Student: Which surface of the target does this nanobody cover?

Tutor: It covers a mostly helical surface, with adjoining loops and strands, on thymidylate kinase from Candidatus Kinetoplastibacterium. Charged side chains there mingle with aromatic and aliphatic ones. All structures and outcomes here are computed predictions, not assay measurements.

Student: The target sequence is: MIVPGKFITFDGIDGAGKSTQAYWLANFLKSKGIDLVLTREPGGTKLGENIRDLILNTDMFVETETLLLFAARFEHFKKIIEPSLLSGKWVICDRFIDSTYAYQGYGKKLDINLIRDLESWVNFSLQPDITFLFDISFEVMNLRFINNKDLDKFEKKDKLFFDNIRKGYIKRAEIDSKRIKIINAANSINEIQTEIINYINFDRTI

The starting nanobody, numbered sequentially along its chain, is: EVQLVESGGGLVQAGGSLRLSCVASGIPYLGDFMAWYRQPPGNERDWVATILRRRKYYADSVKGRFTVSRDNAKNTLYLQMNSLEPEDTATYYCWDADFRIWGQGTLVTVSS

A model of the two together, with the target as the first chain:
């Protein structure tokens, strides 16, 4: 019997640096002999990448968007995540269910109970072992535009939207602090990497 | 090695159009938070356009003439540049804020 691999997710507001760190962690773990898959949501399968394009390029109700996200997530889980984990491969996934709560729930004001019902309905056999939540303020996110002299191009409603998403993520972490670890995305790259390694309990399981 | 590679630059007459492409290599996918910058000869790098998921933002100097878009199936970011003016002459750079990487640039020259 093969011990299932670890399921690690990365989440947070766009521009927080989560993708940099997910990529780094994948390469670091590979260098330590760990077989793994680096993937993302929505996406990770051909169908999922097509759904991602629809979501990013088409106006739709938030309910429709959420159903499409769960459709992509189900396809991704059954074709990539679950088989990988059951075969002993680790999975590093850039965004997962917490993104839907934060963006569609708190950001776009979809009823959180709908998202909870959908999560219950799909009833995935494996859950993330740990989620690294990259926390960053809207102001710091804007400063990460190199030579961005025109911060007023972001409308007031954009700030409110991202502030609400940030609050939503923090709420998720408060509810499930054993799984969700808040990473201060303003810290240096090296500090963040050290913190991530410490949470993974590298000495005993790798 | 992680790189963004721009293409589609060249010489075009004023009033013409060009479509720039930015393709990622060495990373598994483009980020949701990407931008185009340009550096006119002898000047500092100026912001042109940003795409953040569905949201698109443009510098006043290009609004109405330039359109940023992406094709995730091709792992490509685009900048459609219409009604080009000599002042649009610059090296155009792609920036991925999620992976924090710059492209190498593609030169656009607009002749009068």
């Amino acid at each position: 019997m093969i011990v299932p691999g670890k399921f690690i997710t990365f989440d947070g507001i766009d521009g927080a640096g989560k993708s940099t760190q997910a990529y780094w962690l994948a390469n670091f773990l590979k260098s330590k002999g760990i077989d793994l898959v680096l993937t993302r949501e929505p996406g990770g399968t051909k169908l999922g990448e097509n759904i991602r394009d629809l979501i990013l390029n088409t106006d739709m109700f938030v309910e429709t968007e959420t159903l499409l996200l769960f459709a992509a997530r189900f396809e991704h889980f059954k074709k990539i995540i679950e088989p990988s984990l059951l075969s002993g491969k680790w999975v590093i996934c850039d965004r997962f269910i917490d993104s839907t709560y934060a963006y569609q729930g708190y950001g776009k004001k979809l009823d959180i109970n709908l998202i909870r019902d959908l999560e219950s309905w799909v009833n995935f056999s494996l859950q993330p072992d740990i989620t690294f939540l990259f926390d960053i303020s809207f102001e710091v996110m804007n400063l990460r535009f190199i030579n961005n002299k025109d911060l007023d191009k972001f409308e007031k409603k954009d700030k409110l939207f991202f502030d609400n998403i940030r609050k939503g993520y923090i709420k998720r972490a408060e509810i499930d602090s054993k799984r969700i670890k808040i990473i201060n995305a303003a810290n240096s790259i090296n500090e963040i990497q050290t913190e991530i390694i410490n949470y993974i309990n590298f000495d005993r399981t790798i | 090695e992680v790189q963004l590679v721009e293409s589609g630059g060249g010489l075009v007459q004023a009033g013409g159009s060009l479509r720039l492409s930015c393709v990622a290599s060495g990373i598994p996918y483009l980020g949701d938070f990407m931008a185009w910058y340009r550096q006119p000869p002898g000047n500092e790098r100026d912001w042109v356009a940003t795409i953040l998921r569905r949201r698109k933002y443009y510098a006043d100097s290009v609004k109405g003439r330039f359109t940023v878009s992406r094709d995730n199936a091709k792992n490509t970011l685009y900048l459609q540049m219409n009604s080009l003016e000599p002042e649009d002459t610059a090296t155009y750079y792609c920036w991925d804020a999620d992976f924090r990487i710059w492209g190498q640039g593609t030169l656009v020259t607009v002749s009068s």

What does Y57M do in CDR2, where Tyr57 lies against the target's Phe154 and hydrogen-bonds to its Asp158?

Tutor: Predicted affinity is essentially unchanged, so the parent sequence stays. Met57 keeps the Phe154 contact without the hydrogen bond, suggesting that this bond is dispensable.

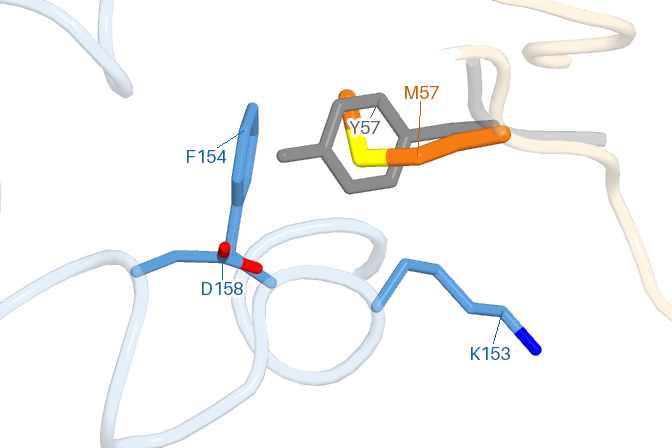
Y57M, with the old side chain gray, the new one orange, and target Lys153, Phe154 and Asp158 blue. These views use one predicted model apiece and draw its polar contacts as dashes; only those that persist from model to model count as bonds in the text.

Student: And K56R next door? Lys56 has no consistent contact with the target.

Tutor: The calculation has no real preference, and Lys56 remains. Arginine only grazes target Leu56 and Asn57, probably too lightly to matter.

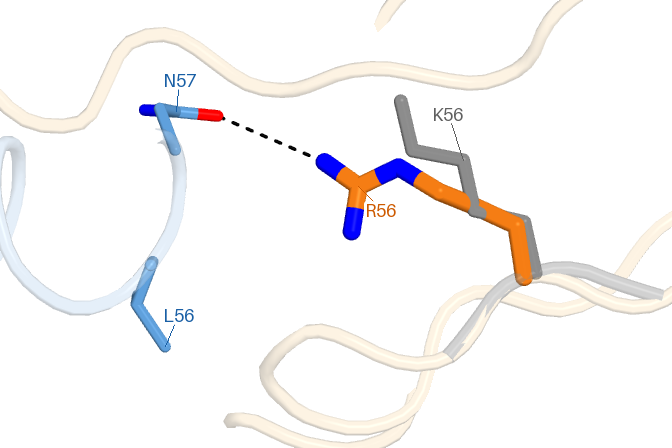
K56R beside target Leu56 and Asn57.

Student: CDR2's Arg53 forms a salt bridge with target Asp14 and rests on Tyr103, near the target's like-charged Arg95. What about R53V?

Tutor: It is predicted to impair binding. The variant cannot be placed reliably, so its contacts are unknown, but a short, neutral valine cannot supply that salt bridge.

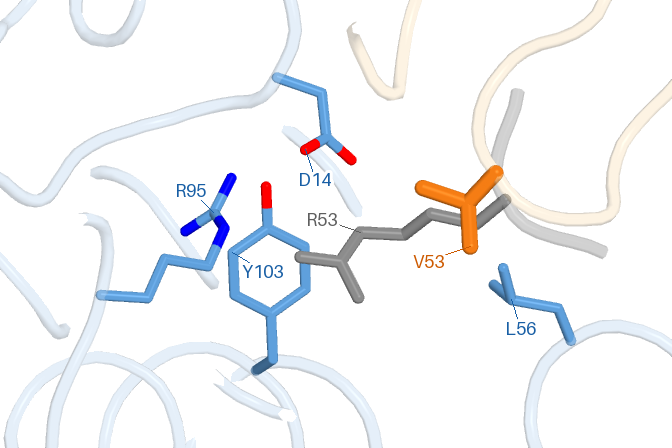
R53V with target Asp14, Arg95 and Tyr103.

Student: In the same loop, Arg55 pairs with target Asp158 and touches Phe161. How does R55T fare?

Tutor: Predicted affinity holds level, and the parent sequence is retained. Thr55 makes no lasting contact, so this salt bridge seems to contribute little.

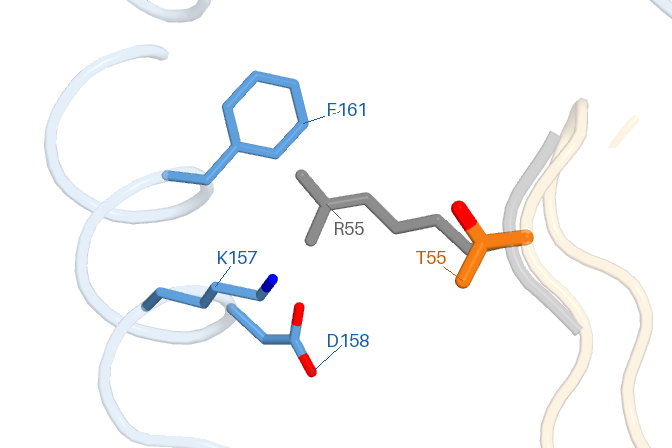
R55T with target Lys157, Asp158 and Phe161.

Student: What if Y57G removes the side chain that meets target Phe154 and Asp158?

Tutor: Predicted affinity falls, and no dependable model of the complex emerges. Since methionine is tolerated, the position probably needs bulk against Phe154, though glycine may also loosen the backbone.

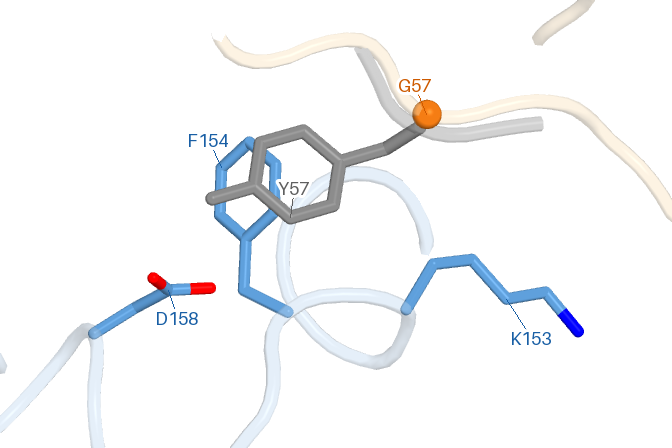
Y57G with target Lys153, Phe154 and Asp158.

Student: In CDR1, Tyr29 sits against target Arg40 and hydrogen-bonds to Asp94. What happens with Y29W?

Tutor: The calculation favors it, and it becomes the parent sequence. Trp29 still touches both residues and extends to target Leu38 and Thr39. Wider coverage of these strands apparently outweighs losing the Asp94 hydrogen bond and another from the binder's Leu30 backbone to Arg40.

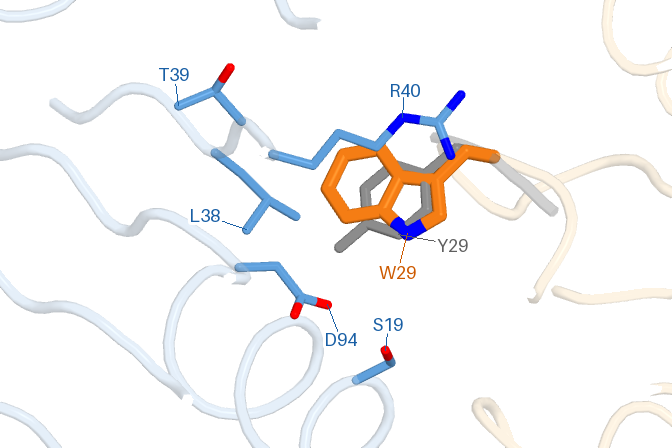
Y29W with target Leu38, Thr39, Arg40 and Asp94.

Student: And R54P in CDR2? Arg54 touches target Ile55 and Leu56, bonds to the Thr58 backbone and pairs with Asp59.

Tutor: That variant is a poorer predicted binder. Pro54 merely brushes target Phe161, and the binder's Arg53 loses its packing against target Asp14 and Tyr103. Proline likely reshapes the loop as well as removing arginine's contacts.

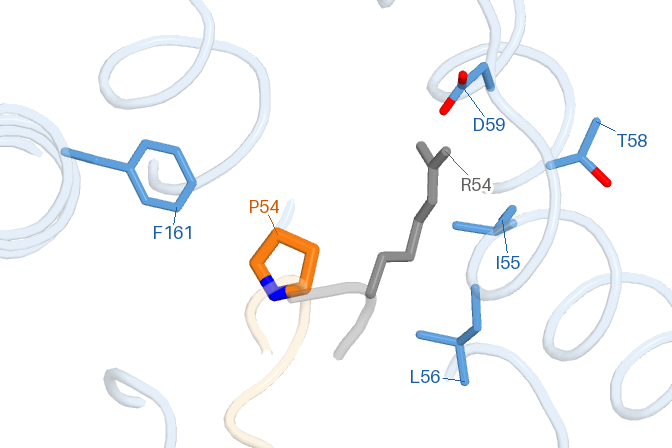
R54P with target Leu56, Thr58, Asp59 and Phe161.

Student: CDR1's Phe33 lies on target Asp14, Gly15 and Met141. What does F33N do?

Tutor: Predicted affinity decreases. Asn33 touches target Phe145 instead, while the binder's Leu52 loses contact with target Asp14 and Phe162. A small amide probably cannot fill the space the ring occupies.

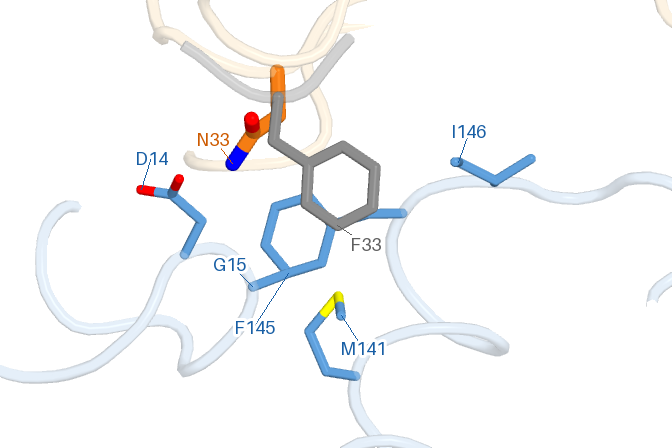
F33N with target Asp14, Gly15, Met141 and Phe145.

Student: Its neighbor Asp32 forms a salt bridge with target Arg52 and sits near target Asp14. How about D32F?

Tutor: This mutation is predicted to improve binding and joins Y29W in the parent sequence. Phe32 nestles against target Asp14, Arg52 and Leu56, and the binder's Arg54 gains a salt bridge to target Glu65. Added packing and relief of repulsion from Asp14 plausibly repay the lost charge pair.

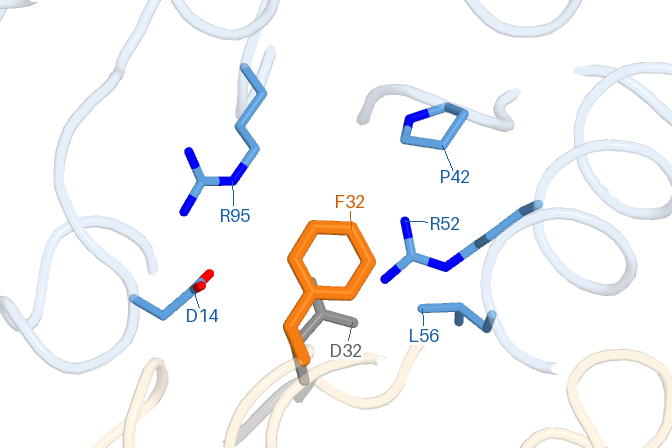
D32F with target Asp14, Arg52 and Leu56.

Student: What about W29F, given that Trp29 spans target Leu38, Thr39, Arg40 and Asp94?

Tutor: It is disfavored by the calculation. Phe29 retains only Arg40, presumably because it has neither tryptophan's reach nor tyrosine's hydroxyl.

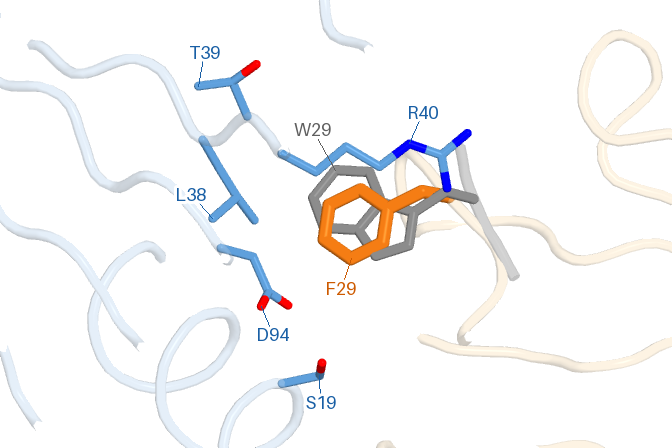
W29F with target Leu38, Thr39, Arg40 and Asp94.

Student: R53K/R55Q changes both Arg53, which meets target Asp14 and Tyr103, and Arg55, which pairs with target Asp158. What follows?

Tutor: Predicted affinity falls. Lys53 keeps the Asp14 salt bridge but trades Tyr103 for target Leu56, and Gln55 finds no stable partner. Because R55T is tolerated, I suspect that position 53 needs arginine's broad, flat guanidinium group, though this variant does not separate the mutations.

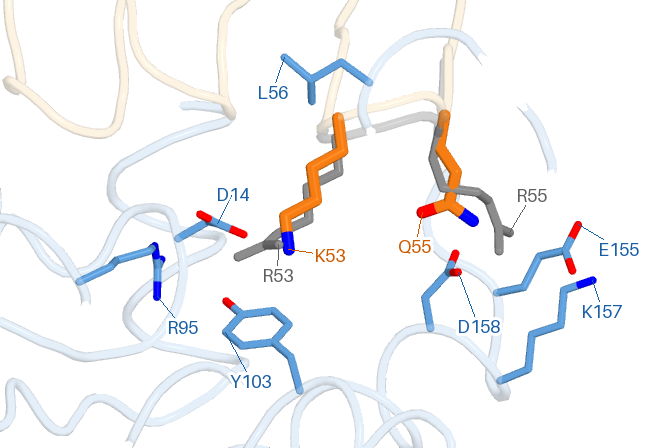
R53K/R55Q with target Asp14, Leu56, Tyr103 and Asp158.

Student: And F33Y/R100Q? Phe33 contacts target Asp14, Gly15 and Met141, while CDR3's Arg100 touches target Gly17 and Phe145, close to Arg144.

Tutor: Predicted affinity rises, and both mutations enter the parent sequence. Tyr33 keeps Asp14 and Met141 and hydrogen-bonds to target Asn142. Gln100 keeps Gly17 and hydrogen-bonds to target Thr20. The new bonds may help, as may removing a positive charge near Arg144, but neither mutation can be credited alone.

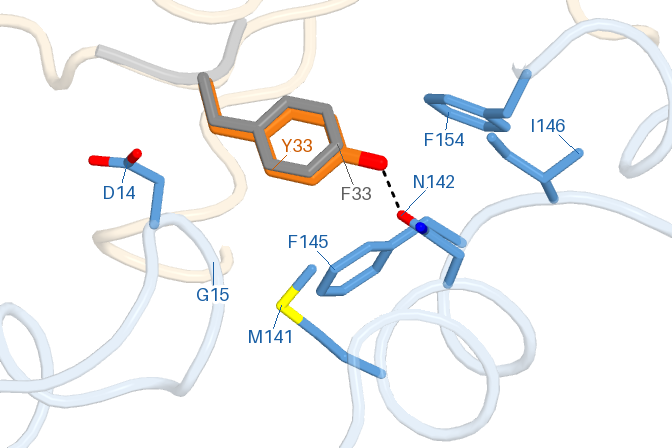
F33Y with target Asp14, Met141 and Asn142.

Student: In CDR2, Leu52 touches target Asp14, Phe138 and Phe162, and Arg55 meets target Asp158 and Phe161. How does L52H/R55M compare?

Tutor: It makes a poorer predicted binder. His52 hydrogen-bonds to Asp14 but leaves Phe138 and Phe162, and Met55 has no persistent contact. Losing leucine's hydrophobic fit is a plausible cause, although Met55 may contribute.

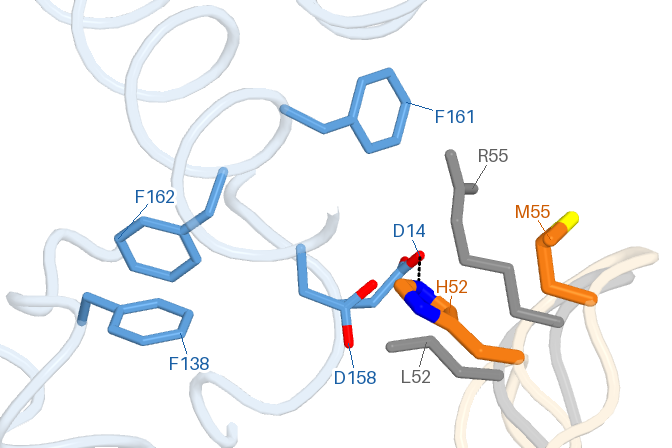
L52H/R55M with target Asp14, Phe138, Asp158 and Phe162.

Student: What of W29Y/Y57K? Trp29 now covers target Leu38, Thr39 and Arg40, and Tyr57 still meets target Phe154 and Asp158.

Tutor: Predicted affinity decreases sharply. Tyr29 bonds to target Asp94 again but gives up Leu38 and Thr39. Lys57 touches Phe154 and forms salt bridges with target Glu155 and Asp158. Undoing Y29W likely accounts for some of the loss, but the contacts do not explain its size.

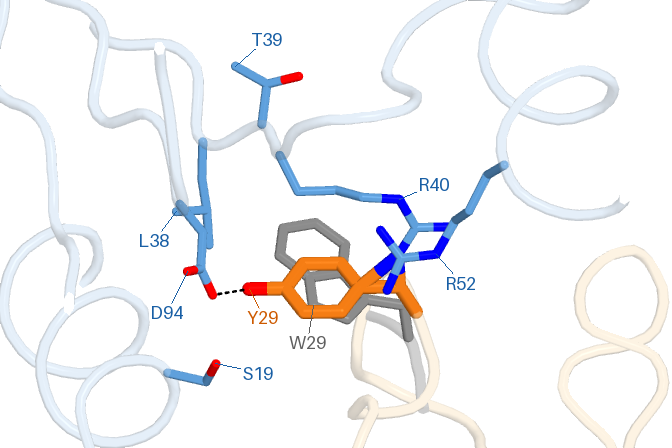
W29Y with target Leu38, Thr39, Arg40 and Asp94.

Student: And R53Y, replacing the arginine that pairs with target Asp14 and leans on Tyr103?

Tutor: The calculation disfavors it. Tyr53 instead lies against target Ile55 and Leu56 and hydrogen-bonds to Glu65, while the binder's Arg54 swaps its salt bridge from target Asp59 to Glu65. These contacts apparently cannot replace those with Asp14 and Tyr103.

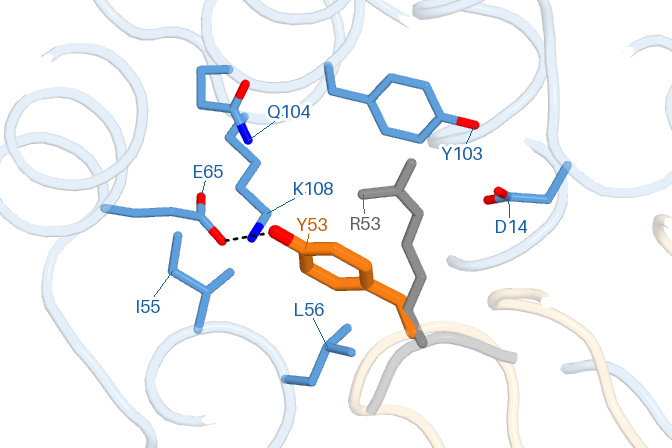
R53Y with target Asp14, Ile55, Leu56, Glu65 and Tyr103.

Student: Which design is best overall?

Tutor: The one carrying Y29W/D32F/F33Y/R100Q is a far better predicted binder than the start, with a confidently modelled interface. Its sequence is: EVQLVESGGGLVQAGGSLRLSCVASGIPWLGFYMAWYRQPPGNERDWVATILRRRKYYADSVKGRFTVSRDNAKNTLYLQMNSLEPEDTATYYCWDADFQIWGQGTLVTVSS

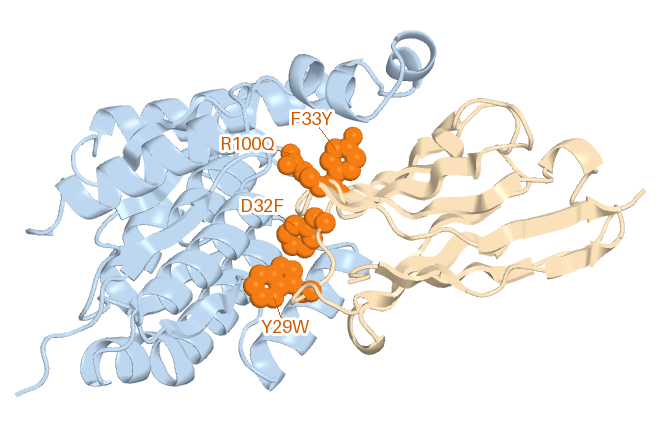
The final complex, with the target pale blue, the binder pale orange and side chains that differ from the start as orange spheres.

Student: So what does this target want from a binder?

Tutor: The predictions favor an aromatic CDR1: Trp29 across the target's Leu38 to Arg40 strand, Phe32 rather than an acid beside target Asp14, and a ring at binder position 33 against target Met141. Tyr33 and CDR3's Gln100 are favored as a pair, hydrogen-bonding to target Asn142 and Thr20.

In CDR2, they favor keeping Arg53 at target Asp14 and Tyr103, Arg54 at target Asp59, tyrosine or methionine at position 57 against target Phe154, and probably Leu52 among the target's phenylalanines. Binder positions 55 and 56 appear more forgiving.

They argue against smaller rings at binder position 29, asparagine at 33, replacing Arg53, proline at 54 and glycine at 57. A new salt bridge or hydrogen bond is no guarantee of higher predicted affinity, especially when packing is lost along the way.